# Antibody Fv variants against a DUF2007 domain-containing protein

The target is a DUF2007 domain-containing protein from Hyphomonadaceae: MEEIIRTNNAVELSVIDTRLTEAGIEHVVLDGFTSGMEGSIGAIPRRVLVFSEDKAAALALIEDVLKGE

The starting Fv, numbered sequentially along each chain: VH: QVQLVQSGAEVKKPGSSVKVSCKASGYYSNRFGINWVRQAPGQGLEYLGIISMNDGKTNYNEKFKGRVTITADKSTSTAYMELSSLRSEDTAVYYCARGLMFYGGLVLNFDVWGQGTMVTVSS VL: DVVMTQSPLSLPVTLGQPASISCRSSQSLVHSELGNLLYWFQQRPGQSPRRLIYQASLRASGVPDRFSGSGSGTDFTLKISRVEAEDVGVYYCMQVLQFPLTFGQGTKLEIK

A model of the two together, with the target as the first chain:
């Protein structure tokens, strides 16, 4: 699976989930520290992953979110 | 839009079997699983198992492993759940739900549900 | 199997008032990469379950912001800030950390 965006913004996560779900694109949200060393560098935002074959379609669906604001 | 459409209600006698279908449409790729969950009248939800639509791999709740068989037909995008040796206790609404078979044996998402199929087992 | 315990099992609420539903698991639901593997579902009378919250705190597609999830480890809470008539139904928590997936008993929300 490949990352399409990193964000902790709850509104952005909700929009992404809605659009990918309606398009039938499976996705996963990574939400944990894998070690304590990430905590000492700073907070790691949540990462949204899709399958490689879905990445281009997913990125197109969230283009406005990727441009930020 | 992703949709899961299930077959119609069934009335069965004890000792027989039932096969419920769940047709998926509107998905981008077939890299998803179809889960089966049931709900007896006035009771809670109970998990049965999953099939992967892309490779046909299954995982069953051990409680049902001897009686439940989940299959898929990729050409029609349809999953099937068959329950054998029916008893009155098997009277329930049977739901399918889309999920993701993830690494480490995880089953995630449950983002889309079928409308449910009532199966009534009566003597 | 992971045992999921909800409280209360019956929750009468006045329209416009907050509601809170507790879910406890028999073991920690924390995953190193996915966080807390707990989902909340709503089932309106005569309807299929609908996903409200995934990963303990993330709102699912189409879910109003009056719904929120919180908690970690073994103790989780679903909150409705202002109950509306359409919120009547049964609410279930579900863990997805360990196969087989298991549900709480359900909490029936009613307008009194």
């Amino acid at each position: 699976m490949e990352e399409i965006i990193r964000t902790n913004n709850a509104v952005e996560l909700s929009v992404i989930d809605t659009r990918l779900t309606e398009a039938g694109i499976e996705h996963v949200v990574l939400d944990g520290f894998t070690s304590g060393m990430e905590g000492s560098i700073g907070a790691i935002p949540r990462r949204v992953l899709v399958f490689s074959e879905d990445k281009a379609a997913a990125l197109a669906l969230i283009e406005d979110v990727l441009k930020g604001e | 839009q992703v949709q899961l459409v299930q077959s119609g209600a069934e009335v069965k006698k004890p000792g027989s079997s039932v096969k419920v279908s769940c047709k998926a449409s509107g998905y981008y790729s077939n890299r998803f699983g179809i889960n089966w969950v049931r709900q007896a009248p006035g009771q809670g939800l109970e998990y049965l198992g999953i099939i992967s639509m892309n490779d046909g791999k299954t995982n069953y709740n051990e409680k049902f492993k001897g009686r439940v068989t989940i299959t898929a037909d990729k050409s029609t995008s349809t999953a099937y759940m068959e329950l054998s040796s029916l008893r009155s206790e098997d009277t329930a609404v049977y739901y399918c739900a889309r999920g993701l078979m993830f690494y480490g044996g995880l089953v995630l998402n449950f983002d889309v549900w079928g409308q449910g199929t009532m199966v009534t087992v009566s003597s | 199997d992971v045992v999921m315990t909800q409280s209360p099992l019956s929750l009468p609420v006045t329209l416009g008032q907050p509601a809170s539903i507790s879910c406890r698991s028999s073991q920690s639901l924390v995953h190193s990469e996915l966080g807390n593997l707990l989902y909340w579902f709503q089932q309106r009378p005569g309807q299929s379950p609908r996903r409200l919250i995934y990963q303990a705190s993330l709102r699912a597609s189409g879910v109003p912001d009056r719904f929120s999830g919180s908690g970690s480890g073994t103790d989780f809470t679903l909150k409705i800030s202002r109950v509306e008539a359409e919120d009547v139904g049964v609410y279930y928590c579900m863990q997805v950390l360990q196969f087989p997936l298991t549900f709480g008993q359900g909490t029936k929300l009613e307008i009194k």

All structures and outcomes described here are a model's predictions, plausible but untested by experiment.

(1) The first mutant combines heavy Y28T and R31N in CDR-H1. In the starting design, the tyrosine rests against target I25, D54 and A57, while the arginine lies on target F51 and forms a salt bridge with E53. The calculation strongly disfavors the pair, and the start remains the incumbent. No reliable pose emerges. Shortening both side chains may remove too much of the loop's support, though neither mutation can be blamed alone.

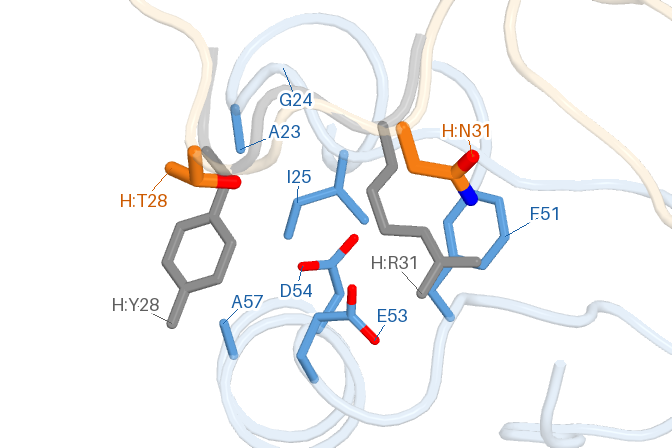
Heavy Y28T and R31N, overlaid on the earlier pose near target I25, F51, E53, D54 and A57, with old side chains gray, new ones orange and target residues blue. Only one of the repeated predictions is pictured each time, with dashes for its possible hydrogen bonds; the text follows the consensus of the predictions, so the two can differ.

(2) Heavy R31W and R98G replace two arginines, the first paired with target E53 and the second with target E26. Heavy R98 also hydrogen-bonds to the backbone of target G24. This mutant is heavily disfavored and is dropped. Its placement on the target is uncertain, so the loss of two polar partners for acidic residues is only a possible explanation.

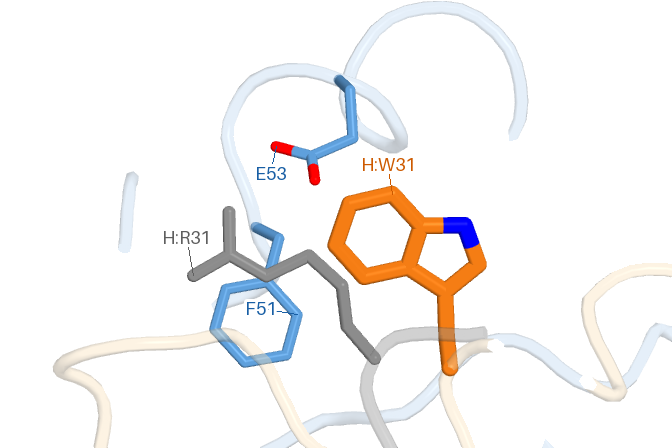
Heavy R31W, overlaid on the earlier pose beside target F51 and E53.

(3) In CDR-H3, heavy F102W enlarges a ring that contacts target M1 and V28, and heavy D111P replaces an aspartate lying against target T21, close to E26. The calculation favors this mutant, which becomes the incumbent. Both new residues keep their predecessors' packing partners, although heavy R98 loses target G24 and heavy N109 loses its hydrogen bond to target E26. Relief of repulsion between carboxylates, a broader aromatic surface, or both could account for the gain.

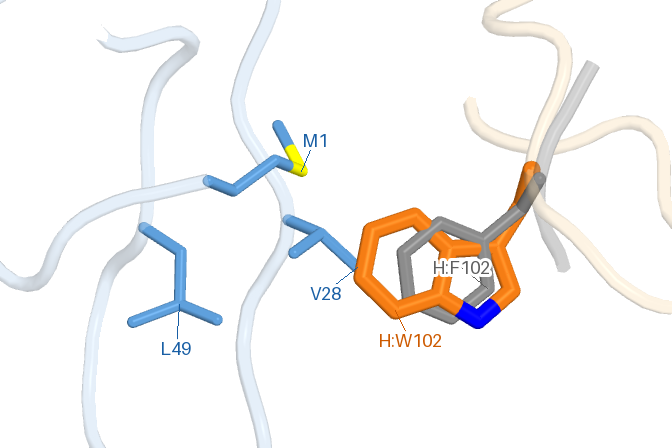
Heavy F102W with target M1, V28 and L49.

(4) Light H31L changes a CDR-L1 histidine that has no persistent contact with the target. It is disfavored by the calculation, and the histidine stays. The leucine likewise finds no partner, while light E33 gains a salt bridge to target R47. These contacts do not explain the decline.

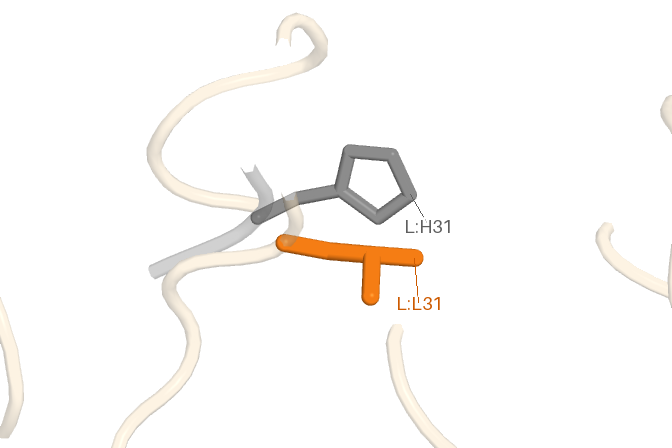
Light H31L, with no target residue near enough to draw.

(5) Heavy Y103K replaces a CDR-H3 tyrosine that does not steadily engage the target. Favored by the calculation, this mutant takes over as incumbent. The lysine makes no lasting contact either, so the cause is not evident at the interface. A flexible, charged side chain may simply suit this part of the loop better than an aromatic ring.

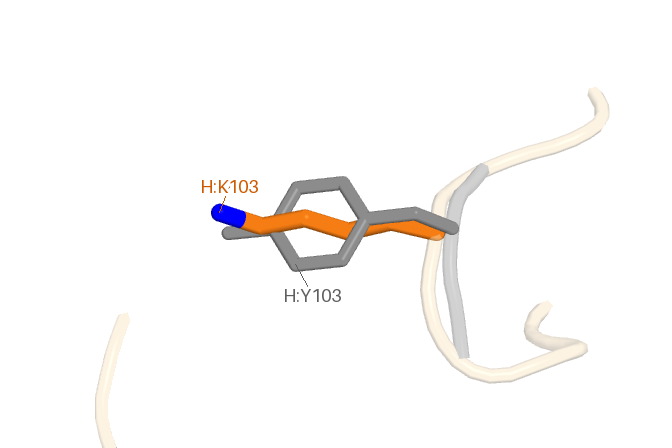
Heavy Y103K, with no target residue close enough to show.

(6) Light L34I alters a CDR-L1 leucine that grazes target V28, V29, L30 and D31. The calculation has no clear preference, and the incumbent is retained. Isoleucine settles against target V28, and heavy W102 gains contact with target L30, suggesting that either aliphatic shape fits beside this strand.

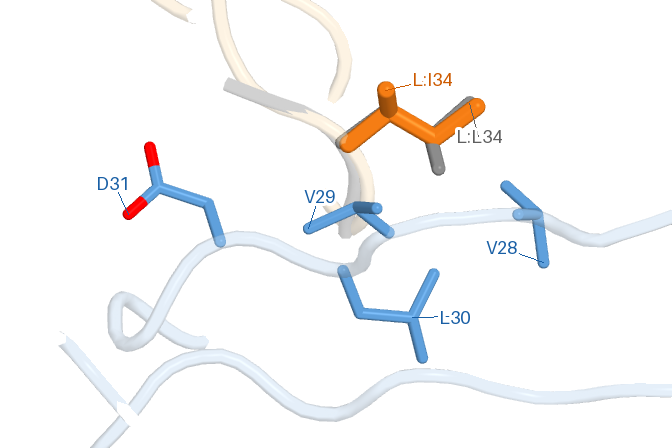
Light L34I alongside target V28, V29, L30 and D31.

(7) Light E33P places proline at a CDR-L1 position whose backbone hydrogen-bonds to that of target D31. The outcome is essentially unchanged, so glutamate is kept. Proline preserves that bond, adds a backbone hydrogen bond to target T34 and touches target L30 and S35. Because the shared interaction uses the main chain, side-chain identity may matter little here.

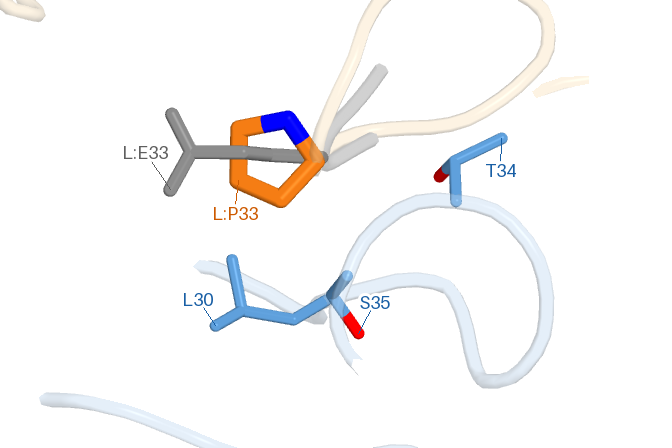
Light E33P with target L30, T34 and S35.

(8) Heavy M101S shortens a CDR-H3 methionine that only brushes target F51. The mutation is neither favored nor disfavored, and is not carried forward. Serine has no stable target contact, which suggests that the methionine's marginal one contributes little.

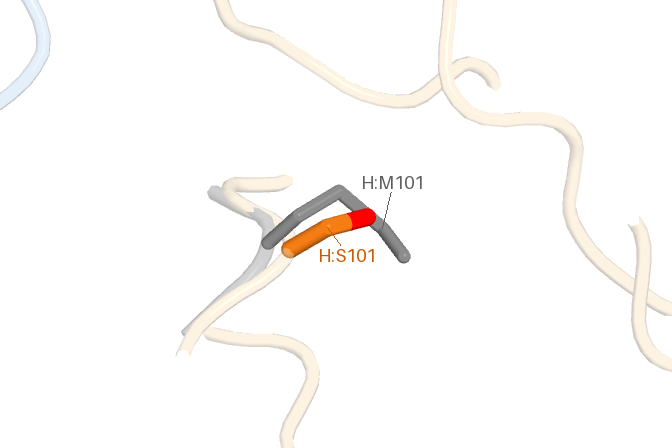
Heavy M101S, with no target residue within drawing range.

(9) Heavy L100A and W102L reduce two hydrophobic side chains in CDR-H3. In the incumbent, the leucine covers target E26, V28 and F51, and the tryptophan meets target M1 and V28. The calculation disfavors the mutant by a wide margin, and both mutations are discarded. Alanine reaches only target E26, whereas the new leucine keeps the tryptophan's partners. Lost nonpolar burial probably outweighs the contacts gained by heavy S29 and light L34, but the two mutations' shares cannot be separated.

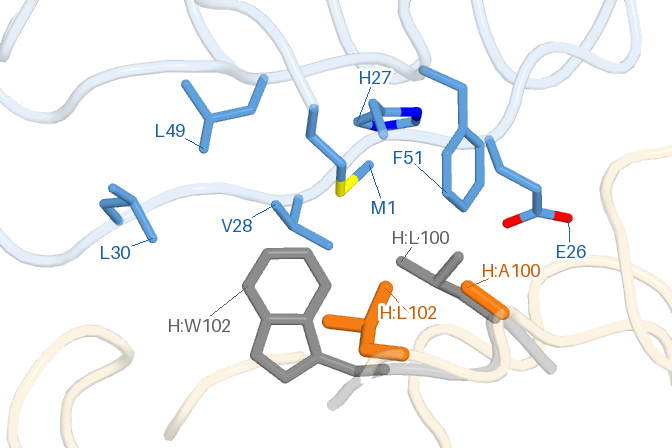
Heavy W102L and L100A among target residues including M1, E26, V28 and F51.

(10) Heavy Y28T is paired with heavy L100P, changing the residues that contact target I25, D54 and A57 and target E26, V28 and F51, respectively. The pair is disfavored relative to the incumbent. Threonine trades ring packing for hydrogen bonds to target G24 and D54, and proline retains only target V28. Despite some new packing nearby, heavy N109 loses its bond to the target H27 backbone and heavy P111 leaves target T21, hinting that the new proline distorts CDR-H3.

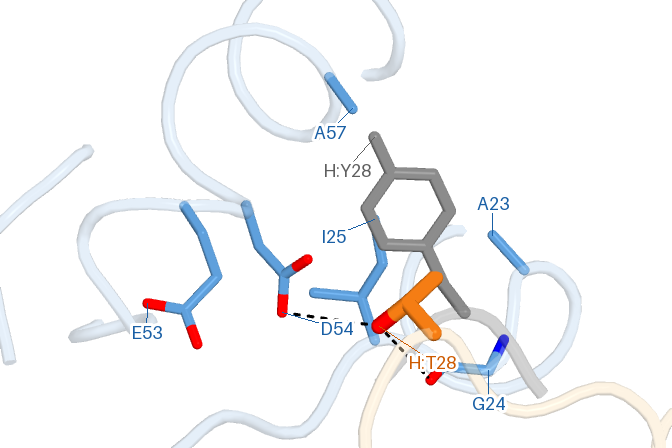
Heavy Y28T near target G24, I25, D54 and A57.

(11) Heavy Y28T now accompanies heavy K103D, removing the same ring from target I25, D54 and A57 and reversing the charge of a residue with no steady partner. The calculation rates the mutant level with the incumbent, which stays. Threonine again hydrogen-bonds to target G24 and D54, while aspartate remains unengaged. Those bonds may substitute for the ring, and heavy position 103 may not need a positive charge, although opposing effects could also cancel.

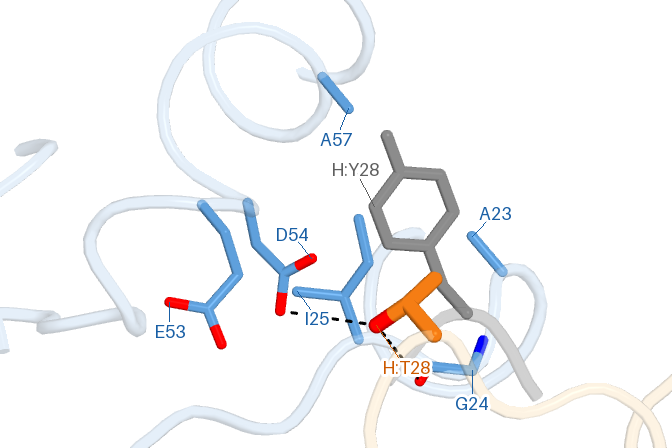
Heavy Y28T with target A23, G24, I25, E53, D54 and A57.

(12) Heavy G26N changes a CDR-H1 glycine that skims target A23 and G24, and heavy R98Q replaces the arginine salt-bridged to target E26. The combination is favored by the calculation and becomes the incumbent. Asparagine only grazes target A23, but glutamine lies against target E26 and hydrogen-bonds to it. Heavy Y27, Y28 and S29 gain interactions with target G24, A23 and D54, respectively, while heavy L100 loses target V28. A better seating of CDR-H1 may underlie the improvement.

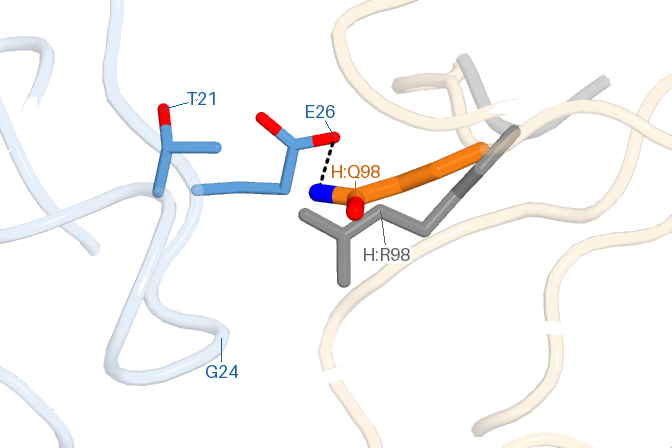
Heavy R98Q beside target T21, G24 and E26.

(13) Heavy Y28V and light Y54E replace two tyrosines. The first contacts target I25, D54 and A57 and shares a backbone hydrogen bond with target A23; the second, in the framework, leans on target D17. The calculation disfavors this mutant, leaving the incumbent in place. Valine scarcely reaches target A23, glutamate brings a negative charge beside target D17, and heavy R31 shifts its salt bridge from target E53 to D54. Lost packing and charge repulsion are both plausible causes.

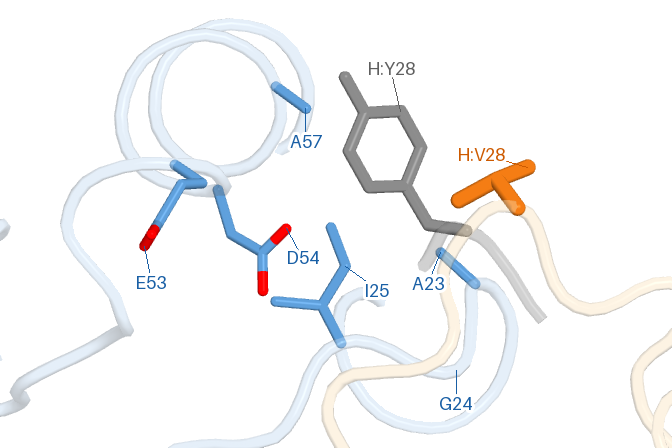
Heavy Y28V near target A23, I25, D54 and A57.

(14) Heavy Q98R restores arginine in place of the glutamine hydrogen-bonded to target E26. The reversal is disfavored, so glutamine is retained. Arginine recovers the salt bridge and its contacts with target G24, but heavy Y27 loses that glycine, heavy R31 loses packing against target E53, and heavy N109 loses its bond to target E26. The smaller amide appears to accommodate its neighbors better, which can be worth more than a charge pair.

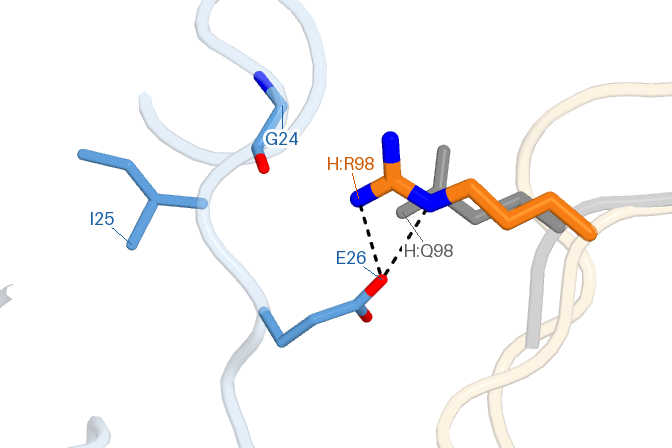
Heavy Q98R with target G24, I25 and E26.

(15) Light L34F introduces a ring where the incumbent's leucine touches target L30. The calculation is indifferent, and leucine remains. Phenylalanine spreads across target V28, V29 and L30, yet, as with isoleucine, added contact brings no advantage. The site seems to tolerate several hydrophobic shapes.

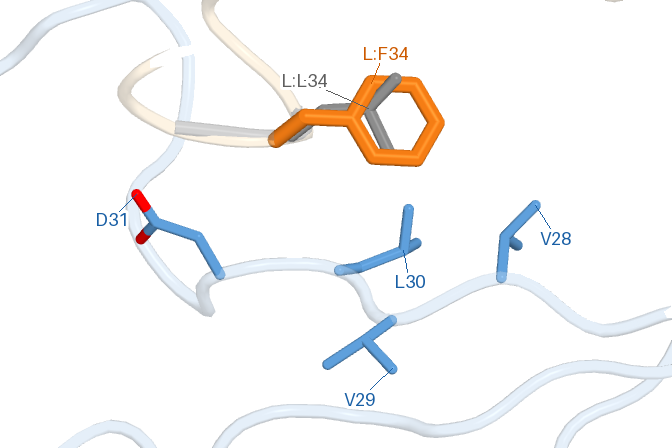
Light L34F beside target V28, V29, L30 and D31.

(16) Light L58I moves the branch point of a CDR-L2 side chain resting on target V29. Neither isomer is clearly favored, and the incumbent stands. Isoleucine keeps that contact and adds target R46, while heavy R31 switches its salt bridge to target D54 and heavy S29 loses its bond there. Either isomer probably covers the target valine adequately.

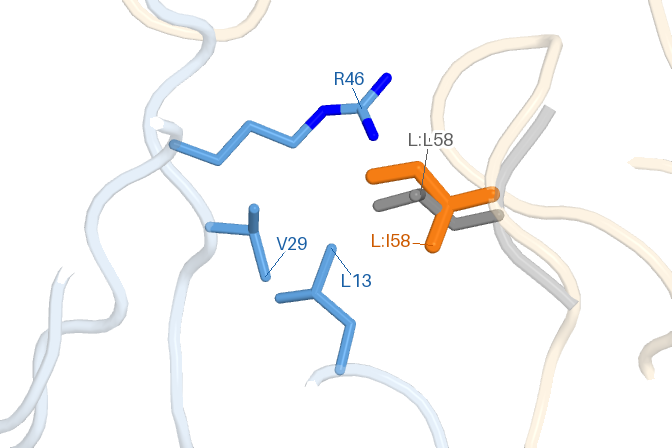
Light L58I with target L13, V29 and R46.

(17) Heavy N26G returns glycine to a position where asparagine lightly touches target A23. The calculation finds little difference, so asparagine is kept. Glycine skims target A23 and G24, and heavy L100 loses contact with target E26. Together with mutant 14, this points to heavy R98Q as the useful mutation in mutant 12.

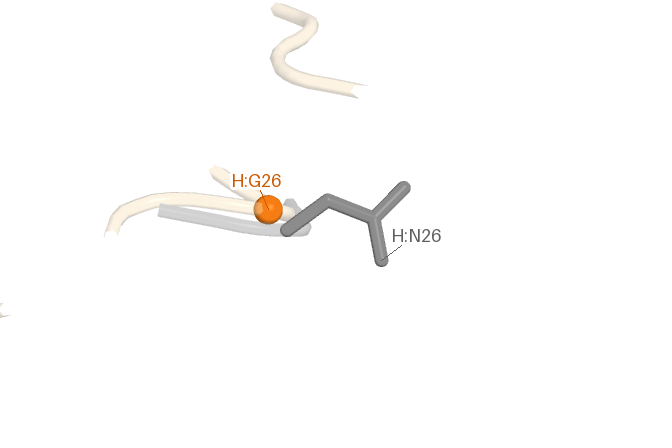
Heavy N26G, with no target residue near enough to appear.

(18) Heavy R31N removes the arginine that lies on target F51 and pairs with E53, while light A60S alters a CDR-L2 residue at the fringe of target D17. The mutant is about as favored as the incumbent and is not adopted. Asparagine keeps only target F51, and serine remains peripheral. The salt bridge thus appears dispensable in this background, even though the same heavy mutation was part of the strongly disfavored first mutant.

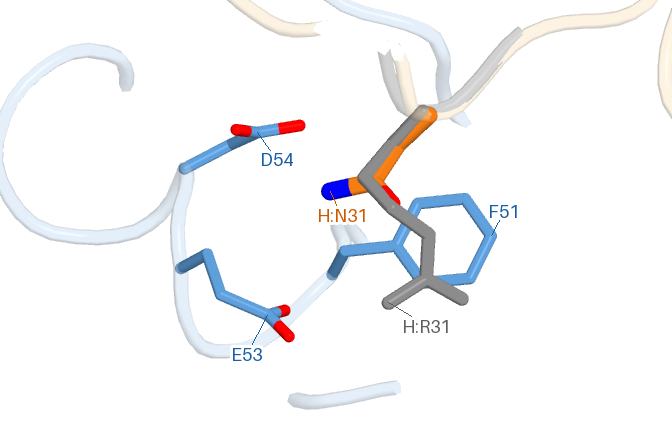
Heavy R31N near target F51, E53 and D54.

The best design overall is mutant 12, which the calculation strongly favors over the start. It carries heavy G26N, R98Q, F102W, Y103K and D111P, with the light chain unchanged.

Its sequence: VH: QVQLVQSGAEVKKPGSSVKVSCKASNYYSNRFGINWVRQAPGQGLEYLGIISMNDGKTNYNEKFKGRVTITADKSTSTAYMELSSLRSEDTAVYYCAQGLMWKGGLVLNFPVWGQGTMVTVSS VL: DVVMTQSPLSLPVTLGQPASISCRSSQSLVHSELGNLLYWFQQRPGQSPRRLIYQASLRASGVPDRFSGSGSGTDFTLKISRVEAEDVGVYYCMQVLQFPLTFGQGTKLEIK

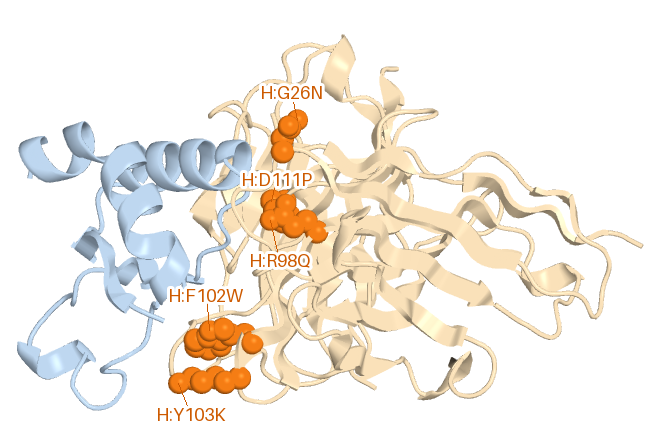
The final complex, with the target pale blue, the binder pale orange and side chains that differ from the start as orange spheres.

The predictions favor a binder that covers target M1, V28, L30 and F51 with large hydrophobic side chains, here heavy L100 and W102. Around target E26 they favor neutral hydrogen-bonding partners, heavy Q98 and N109, with glutamine preferred to arginine at heavy position 98. Proline in place of aspartate at heavy 111 is favored jointly with the tryptophan, and lysine is preferred to tyrosine at heavy 103 for reasons the contacts do not reveal. Heavy Y28 covers target I25, D54 and A57, although threonine is tolerated in one combination.

In the modelled light chain, R51, Y54 and S61 surround target D17, while E33 and Q55 hydrogen-bond to the target backbone. Light positions 34 and 58 accept the other hydrophobic residues tried, without predicted benefit. The calculation argues against shrinking heavy L100 and W102 together and, less directly, against proline at heavy 100 or acidic side chains beside target D17 or E26. It also disfavors every mutant that strips two established side-chain contacts at once, even where one of those mutations is tolerated in another setting.